Mutating a nanobody against an Acinetobacter Rieske protein

The target was a Rieske (2Fe-2S) protein from Acinetobacter.

Target sequence: MQAHSLISWSSLKPLQPAYALAVNVDLMVLRLEDDDAEQVVVMYGRCQHRGALMADAHIQGDKIVCGLHGSHYIYKTGINPRYLNKNLQKFKAWGRERSGFCRFRRN

Starting nanobody, numbered sequentially along the chain: EVQLQASGGGLVQAGGSLRLSCAASRSISDLNVMGWYRQAPGKQRELVASISSSGGTYYPDSVKGRFAISRDNAENTVYLQMNSLKPEDTAVYYCNTLLWNAKQFWGQGTQVTVSS

The predicted pose of the binder on its target:
């Protein structure tokens, strides 16, 4: 298993989706609030409905809501609560303030 | 690849409590997400609780404040504590896991019936 650097940690603002491209995969990177046990979430960056970039989505409560069509996912898990077969893959991810990078591990 | 065994269902009066258990065939610390879903006759299966590998939980508004999901990694078991039960909570309850490769596995259901 190989870890990959995605994006500078300092460029991430809490609860603002960000785009990253790694190993030919569009990714959505979401820095969580500083008091959260999980520092960052990385998931597949394309909505299951027509492939809109999840980095352009907005956060509403526990969910990330895809653009114009309103598909939504629980951002800590990638689960689509409406459609059982439409989940987004979540990857193992972490950030290091001192190192300056958010990193992830595919699979 | 993952076998899940749900148990703990039964008949309970409105206002009562039940605790469901979901035992996994492998370490739940290696799984991405564990969850509970329910399906009433003629309705679609719906998520009622999930817990991530980091311990983050989610509940829809219909059960928030009444249901609590927890896990015991040493016993490879996830629990759903259901309090203040209502007749509309009557359903077959299924546990589920989502692996890091996004594959899903489902347990067999356990019936929960809430009488008025």
């Amino acid at each position: 298993m190989q870890a990959h650097s995605l994006i500078s940690w300092s460029s991430l603002k809490p609860l603002q989706p960000a785009y990253a491209l790694a190993v030919n995969v569009d990714l959505m990177v979401l820095r969580l609030e500083d008091d959260d046990a999980e520092q960052v979430v990385v998931m597949y960056g394309r909505c299951q409905h027509r492939g809109a970039l999840m980095a352009d989505a907005h956060i509403q409560g526990d969910k990330i809501v895809c653009g114009l069509h309103g598909s939504h996912y629980i951002y800590k898990t990638g689960i689509n609560p409406r459609y059982l077969n439409k989940n987004l893959q979540k990857f193992k991810a972490w950030g290091r303030e001192r190192s300056g990078f958010c990193r992830f591990r595919r699979n | 690849e993952v076998q899940l065994q749900a148990s703990g269902g039964g008949l309970v009066q409105a206002g009562g409590s039940l605790r469901l258990s979901c035992a996994a065939s492998r370490s739940i610390s290696d799984l991405n997400v564990m969850g509970w879903y329910r399906q009433a006759p003629g309705k679609q299966r719906e998520l009622v609780a999930s817990i991530s590998s980091s311990g983050g939980t989610y509940y829809p508004d219909s059960v928030k404040g009444r249901f609590a999901i927890s896990r015991d990694n040493a016993e490879n078991t996830v629990y759903l504590q259901m309090n203040s039960l209502k007749p509309e909570d009557t359903a077959v309850y299924y546990c589920n896991t989502l692996l890091w490769n996004a594959k899903q596995f489902w347990g067999q259901g356990t019936q929960v019936t809430v009488s008025s």

Nothing here was measured; every structure and every effect on binding is a computed prediction.

1. The first mutation, V33Q, put a longer, polar side chain in the binder's CDR1, where Val33 rested against target Thr77. Effect on affinity, V33Q: none expected. Gln33 kept that contact. Binder Asp30 and Lys64 gained salt bridges to target Lys92 and Asp62, while CDR2 lost packing against target Glu38 and Lys63, so gains and losses may have cancelled. The starting nanobody remained the parent sequence, the base for the next mutant.

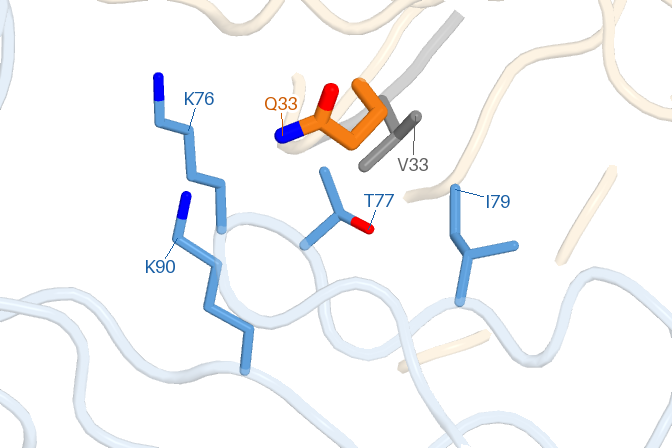
V33Q, with the old side chain in gray, the new one in orange, and target Lys76, Thr77, Ile79 and Lys90 in blue. In every panel, a dashed line is a polar contact in that particular model; the description keeps to bonds found in a majority of the models.

2. S54E/L98R changed two binder loops. Ser54 in CDR2 had hydrogen-bonded to target Glu38, and Leu98 in CDR3 had grazed target Thr77, Ile79 and Asn87. My guess from the predictions is that S54E/L98R left binding unchanged. Glu54 still touched Glu38 but lost the hydrogen bond. Arg98 bonded to the Thr77 backbone and lay against Asn87, while binder Gln104 lost its bond to the backbone of target Leu84. The trade appeared even, and neither mutation was kept.

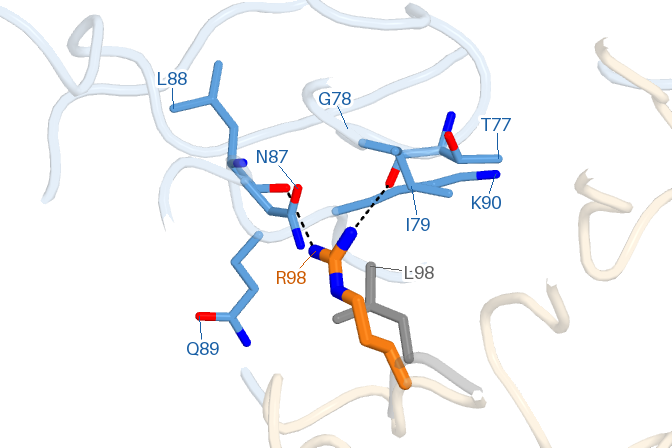
L98R with target Thr77, Ile79, Asn87 and their neighbors.

3. L98N placed a small amide at binder position 98, where leucine lightly contacted target Thr77, Ile79 and Asn87. I'd call L98N a predicted loser for binding the target, by a wide margin. The mutant could not be placed reliably on the target and was dropped. Asparagine is costly to strip of water, and it may have been too short to reach a compensating partner as arginine had.

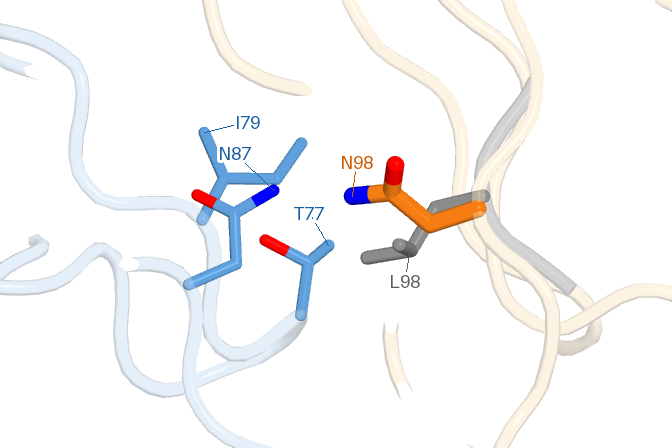
L98N with target Thr77, Ile79 and Asn87.

4. A102Y introduced an aromatic ring into the binder's CDR3, where Ala102 sat against target Gln89. Relative to the parent sequence, A102Y seemed to leave predicted complex formation unaffected. Tyr102 hydrogen-bonded to the backbones of target Thr77 and Lys90 and spread along Asn87 to Lys90. However, binder Trp100 lost its packing against target Lys90 and Phe91, suggesting that one aromatic residue gained at the other's expense. Alanine stayed.

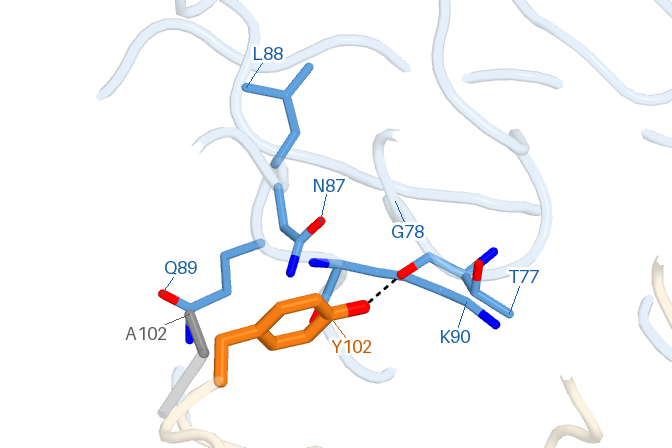
A102Y beside target Thr77, Gly78 and Asn87 through Lys90.

5. V33P substituted proline for the binder's CDR1 valine that contacted target Thr77. Predicted effect on affinity, V33P: strongly detrimental. No trustworthy complex emerged, and the mutation was discarded. Proline restricts the backbone and lacks an amide hydrogen, so it may have distorted the end of CDR1.

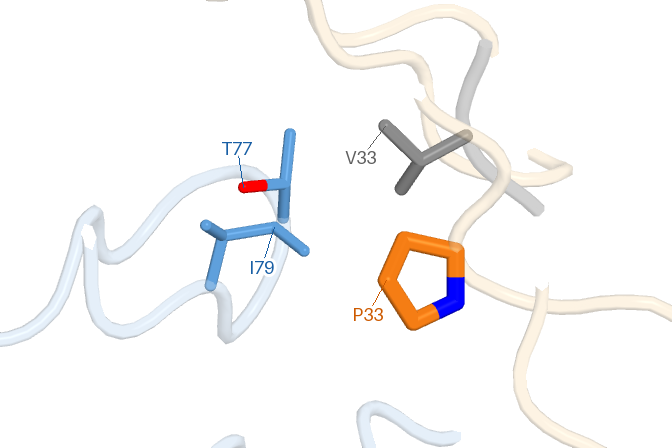
V33P with target Thr77 and Ile79.

6. S54R/Y58I altered the binder's CDR2 at Ser54, the partner of target Glu38, and at Tyr58, which lay across target Asp62, Lys63 and Ile74. My guess from the modelling is that S54R/Y58I greatly weakened binding. The mutant had no dependable bound arrangement and was set aside. Arginine near a glutamate looks attractive on paper, but its bulk, the loss of the tyrosine ring, or both could have been responsible.

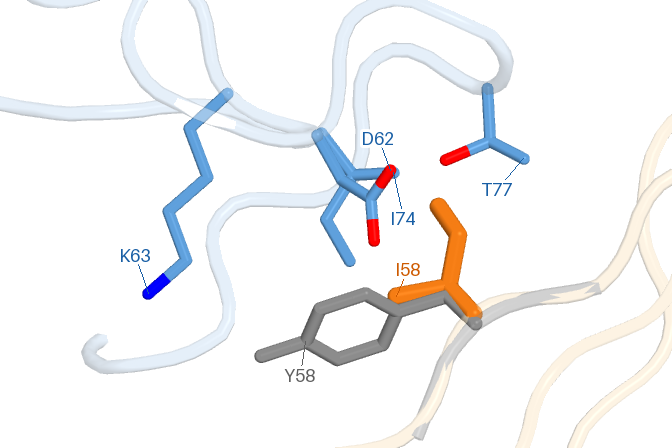
Y58I overlaid on the parent's pose, with target Asp62, Lys63, Ile74 and Thr77.

7. N101G removed a binder CDR3 side chain that only brushed target Gln89 and Asn107. I'd call N101G a loser for predicted binding. Gly101 remained marginally in touch with Gln89, and binder Val33 picked up target Ile79, so the contacts did not explain the decline. Glycine may have loosened the loop next to binder Trp100. Asn101 was retained.

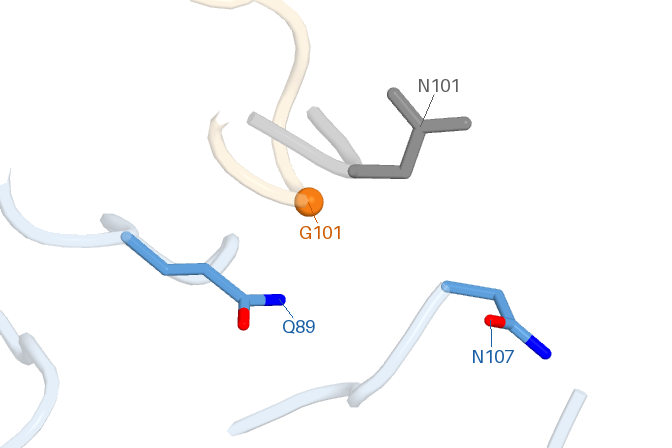
N101G near target Gln89 and Asn107.

8. V33T exchanged a methyl group for a hydroxyl on binder Val33, next to target Thr77. Relative to the parent sequence, V33T seemed to disfavor complex formation in the model. Thr33 touched both Thr77 and target Ile79, but was not adopted. One possibility is that the short side chain held its hydroxyl against a nonpolar surface, whereas the longer glutamine could turn its polar end toward water.

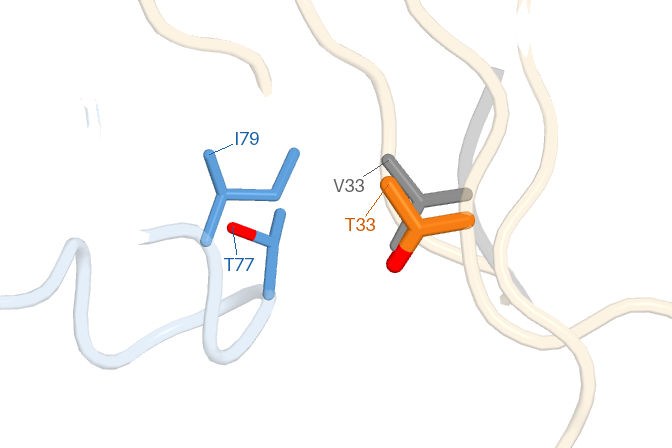
V33T beside target Thr77 and Ile79.

9. N32G deleted the side chain of binder Asn32, a CDR1 residue at the fringe of target Thr77 and Lys90. Expected effect on affinity, N32G: severely detrimental. Gly32 made no lasting contact with the target and was rejected. The penalty was large for so little lost contact, which suggests that asparagine helped hold CDR1 in shape.

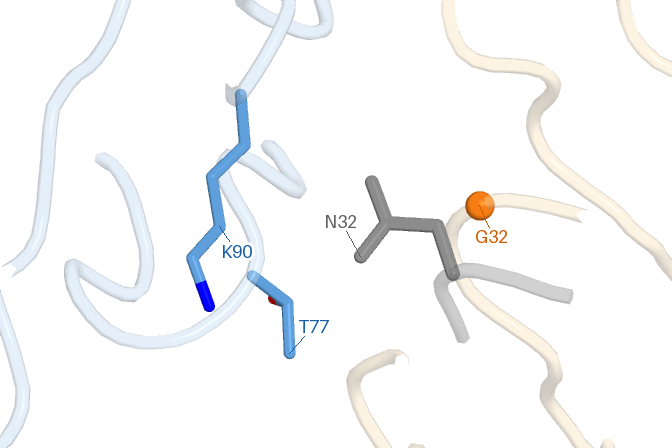
N32G with target Thr77 and Lys90.

10. L98S shortened the binder's CDR3 leucine that skimmed target Thr77, Ile79 and Asn87. My guess, on the computed result, is that L98S weakened binding. Ser98 kept only a faint contact with Asn87. Binder Asn32 gained a bond to the Thr77 backbone, binder Val33 reached Ile79, and binder Trp100 moved its backbone hydrogen bond from target Gln89 to Lys90. As with asparagine, a short polar residue probably filled the space poorly, and leucine stayed.

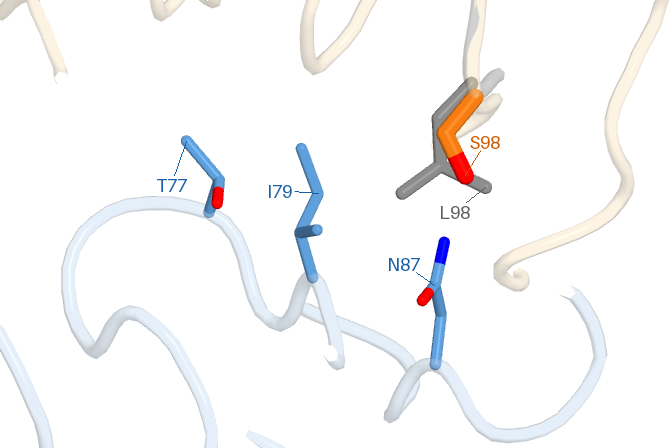
L98S near target Thr77, Ile79 and Asn87.

11. S52F put a phenyl ring in the binder's CDR2, where Ser52 lay just within reach of target Glu38, Lys76 and Thr77. I'd call S52F a heavy loser for predicted binding. No convincing bound structure was found, and the parent sequence stood. The ring probably lacked room among these polar residues; a light contact need not imply an empty pocket.

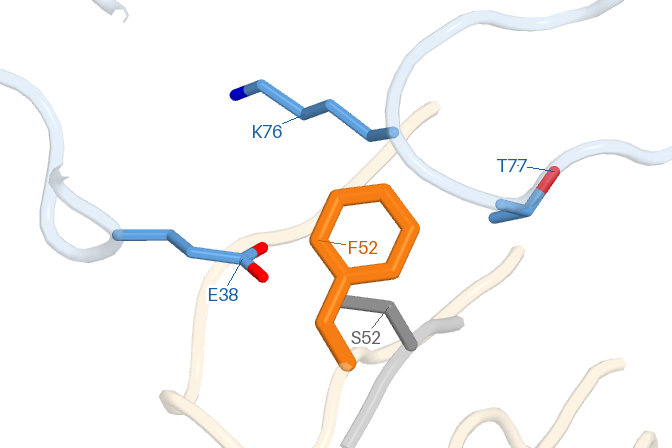
S52F with target Glu38, Lys76 and Thr77.

12. G56S added a small hydroxyl side chain at binder Gly56, a CDR2 position with no consistent target contact. Relative to the parent sequence, G56S was predicted to favor complex formation. Ser56 hydrogen-bonded to target Lys76 and packed against it, while binder Val33 gained target Ile79. Serine plausibly extended the interface without crowding it. This mutant became the parent sequence.

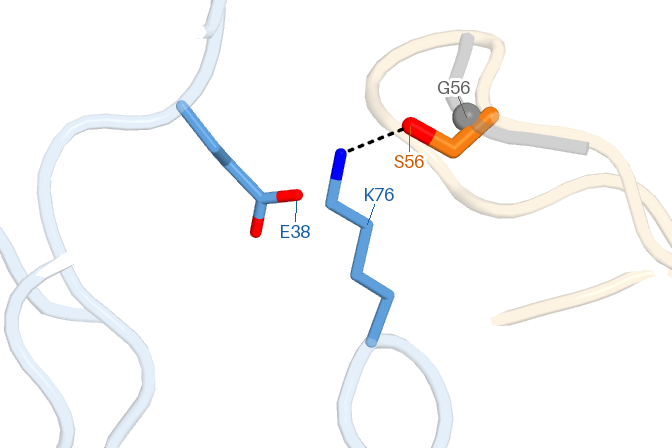
G56S with target Glu38 and Lys76.

13. S50I placed a branched hydrophobic residue in the binder's CDR2, where Ser50 grazed target Ile74 and Ile79. Effect on affinity, S50I: none expected. Ile50 settled against both isoleucines and target Thr77. The chemistry looked well matched, and the contacts did not explain the absence of a gain. The mutation was not carried forward.

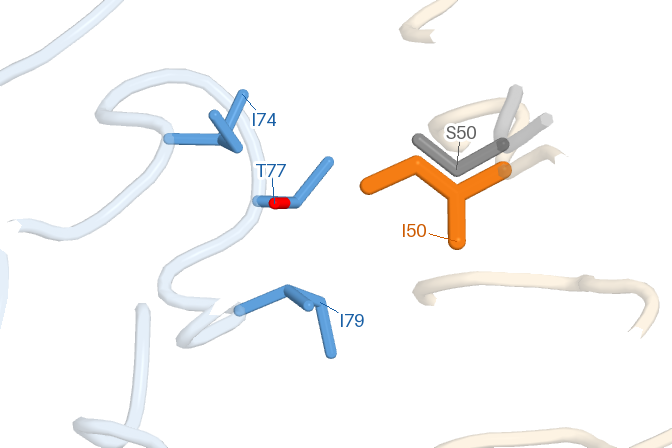
S50I with target Ile74, Thr77 and Ile79.

14. Y58K/A102V changed binder Tyr58 in CDR2, then resting on target Lys63 and Ile74, and binder Ala102 in CDR3, next to target Gln89. My guess from the prediction is that Y58K/A102V sharply weakened binding. The mutant lacked a reliable placement and was dropped. A lysine near Lys63 might have been repelled, and both mutants lacking Tyr58 fared badly, although neither isolated that position.

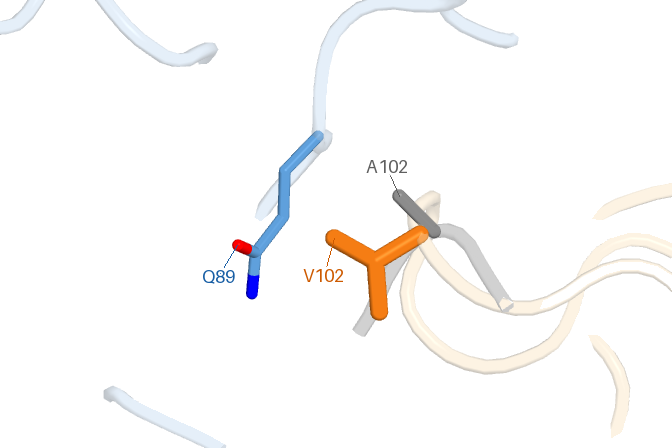
A102V overlaid on the parent's pose, with target Gln89.

15. L31F/L99G enlarged a leucine in the binder's CDR1 and removed the side chain of another in CDR3. Neither had touched the target consistently. I'd call L31F/L99G a predicted winner for binding the target. The new residues made no stable contact either, but binder Asn32 and Tyr58 gained packing against target Lys90 and Asp62, respectively, while binder Ser56 lost its hydrogen bond to target Lys76. The benefit was probably indirect, through loop shape, and could not be assigned to either mutation. Both joined the parent sequence.

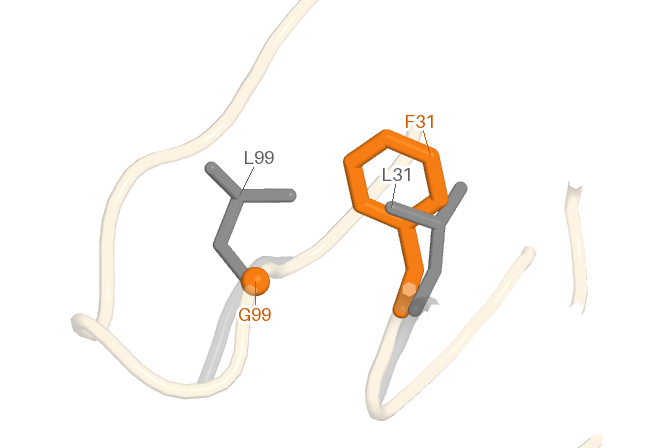
L31F/L99G, with no target residue near enough to be drawn.

16. V33F/A102G added bulk at binder Val33 in CDR1, against target Thr77 and Ile79, and removed the methyl of binder Ala102 in CDR3, against target Gln89. Relative to the parent sequence, the pair seemed to strongly disfavor modelled complex formation. No credible complex resulted, and neither mutation was kept. Phenylalanine may have been too broad and rigid for the site, glycine may have slackened CDR3, or both.

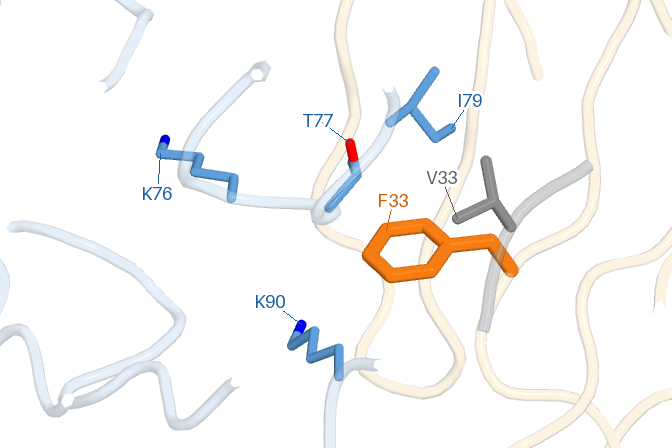
V33F with target Lys76, Thr77, Ile79 and Lys90.

17. N101D introduced a negative charge at binder Asn101 in CDR3, then in slight contact with target Gln89. Effect on affinity, N101D: none predicted. Asp101 brushed target Gln89 and Asn107, and binder Leu98 gained packing against target Ile79. Since the similarly shaped aspartate was tolerated and glycine was not, shape probably mattered more than charge here. The parent sequence was unchanged.

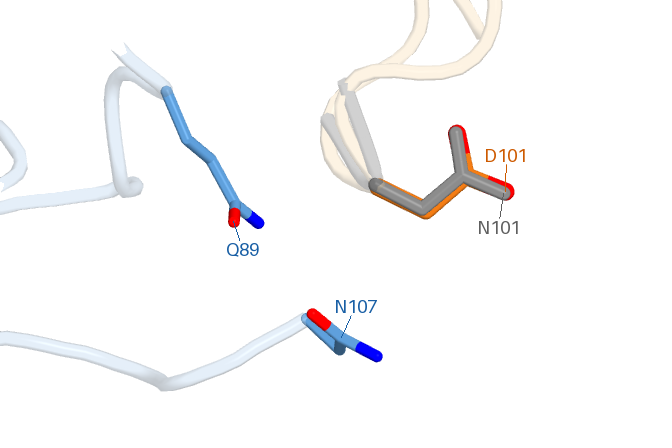
N101D with target Gln89 and Asn107.

18. V33A trimmed binder Val33, which contacted target Thr77 and Ile79, to a methyl side chain. My guess from the computation is that V33A strengthened binding. Ala33 kept Thr77 and gave up Ile79, which binder Leu98 now contacted. A small nonpolar residue may have let the surfaces settle together without threonine's hydroxyl or proline's backbone constraint, though the tolerance of flexible glutamine showed that size was not everything. V33A entered the parent sequence.

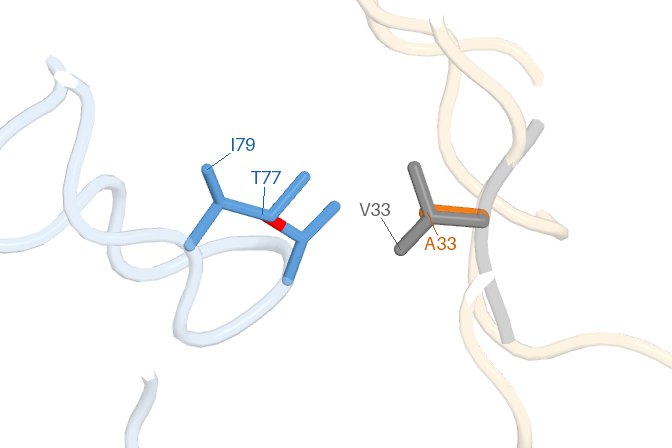
V33A with target Thr77 and Ile79.

19. S53Y placed a tyrosine in the binder's CDR2, where Ser53 made glancing contact with target Lys90. I'd call S53Y neutral for predicted binding. Tyr53 leaned against target Glu38, and a ring beside a charged loop residue may have offered little hydrophobic benefit. The mutation was left out.

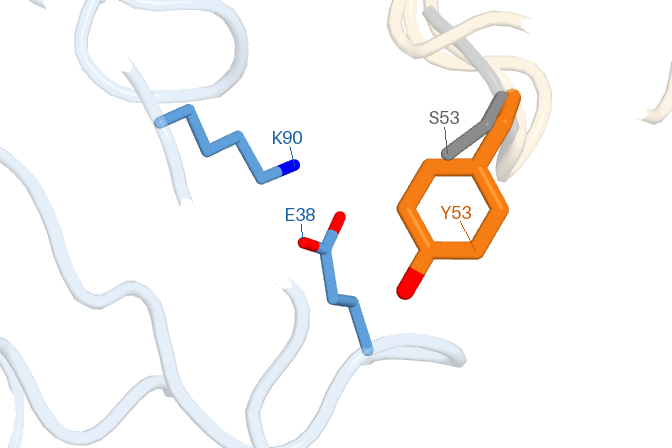
S53Y with target Glu38 and Lys90.

The best design overall was mutant 18, which carried L31F/V33A/G56S/L99G. It was predicted to bind far better than the starting nanobody, and its interface was modelled with confidence.

Final sequence: EVQLQASGGGLVQAGGSLRLSCAASRSISDFNAMGWYRQAPGKQRELVASISSSGSTYYPDSVKGRFAISRDNAENTVYLQMNSLKPEDTAVYYCNTLGWNAKQFWGQGTQVTVSS

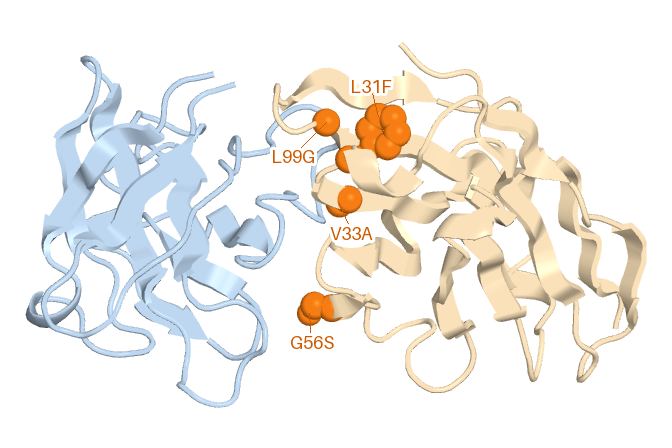
The whole final complex, with the target in pale blue, the binder in pale orange and the L31F/V33A/G56S/L99G side chains as orange spheres.

The predictions favored a binder that met this loop-rich site with aromatic residues at its main contacts. Binder Trp100 lay against target Lys90, Phe91 and Lys92 and made a backbone hydrogen bond to Gln89, while binder Tyr58 covered target Asp62, Lys63, Ile74 and Pro81. The binder's framework residues Tyr37, Arg45 and Trp106 surrounded target Leu84, whose backbone bonded to binder Gln104. That group and Trp100 were never mutated, so their importance was inferred from structure alone.

Around target Lys76, Thr77 and Ile79, the predictions favored modest binder side chains: alanine at 33, serine at 52 and 56, leucine at 98, and asparagine at 32, which bonded to the Thr77 backbone in the final design. Binder Ser54 supplied a hydrogen bond to target Glu38, binder Ala102 sufficed against target Gln89, and the binder's Phe31 and Gly99 were favored as a pair without direct contact.

The predictions disfavored glycine at binder positions 32 and 101, proline or threonine at 33, phenylalanine at 52, short polar residues at 98 and, less certainly, any loss of Tyr58. Larger side chains at 50, 53 and 102 added contacts without improving predicted binding, so the models favored preserving the aromatic contacts and making small adjustments of fit around them.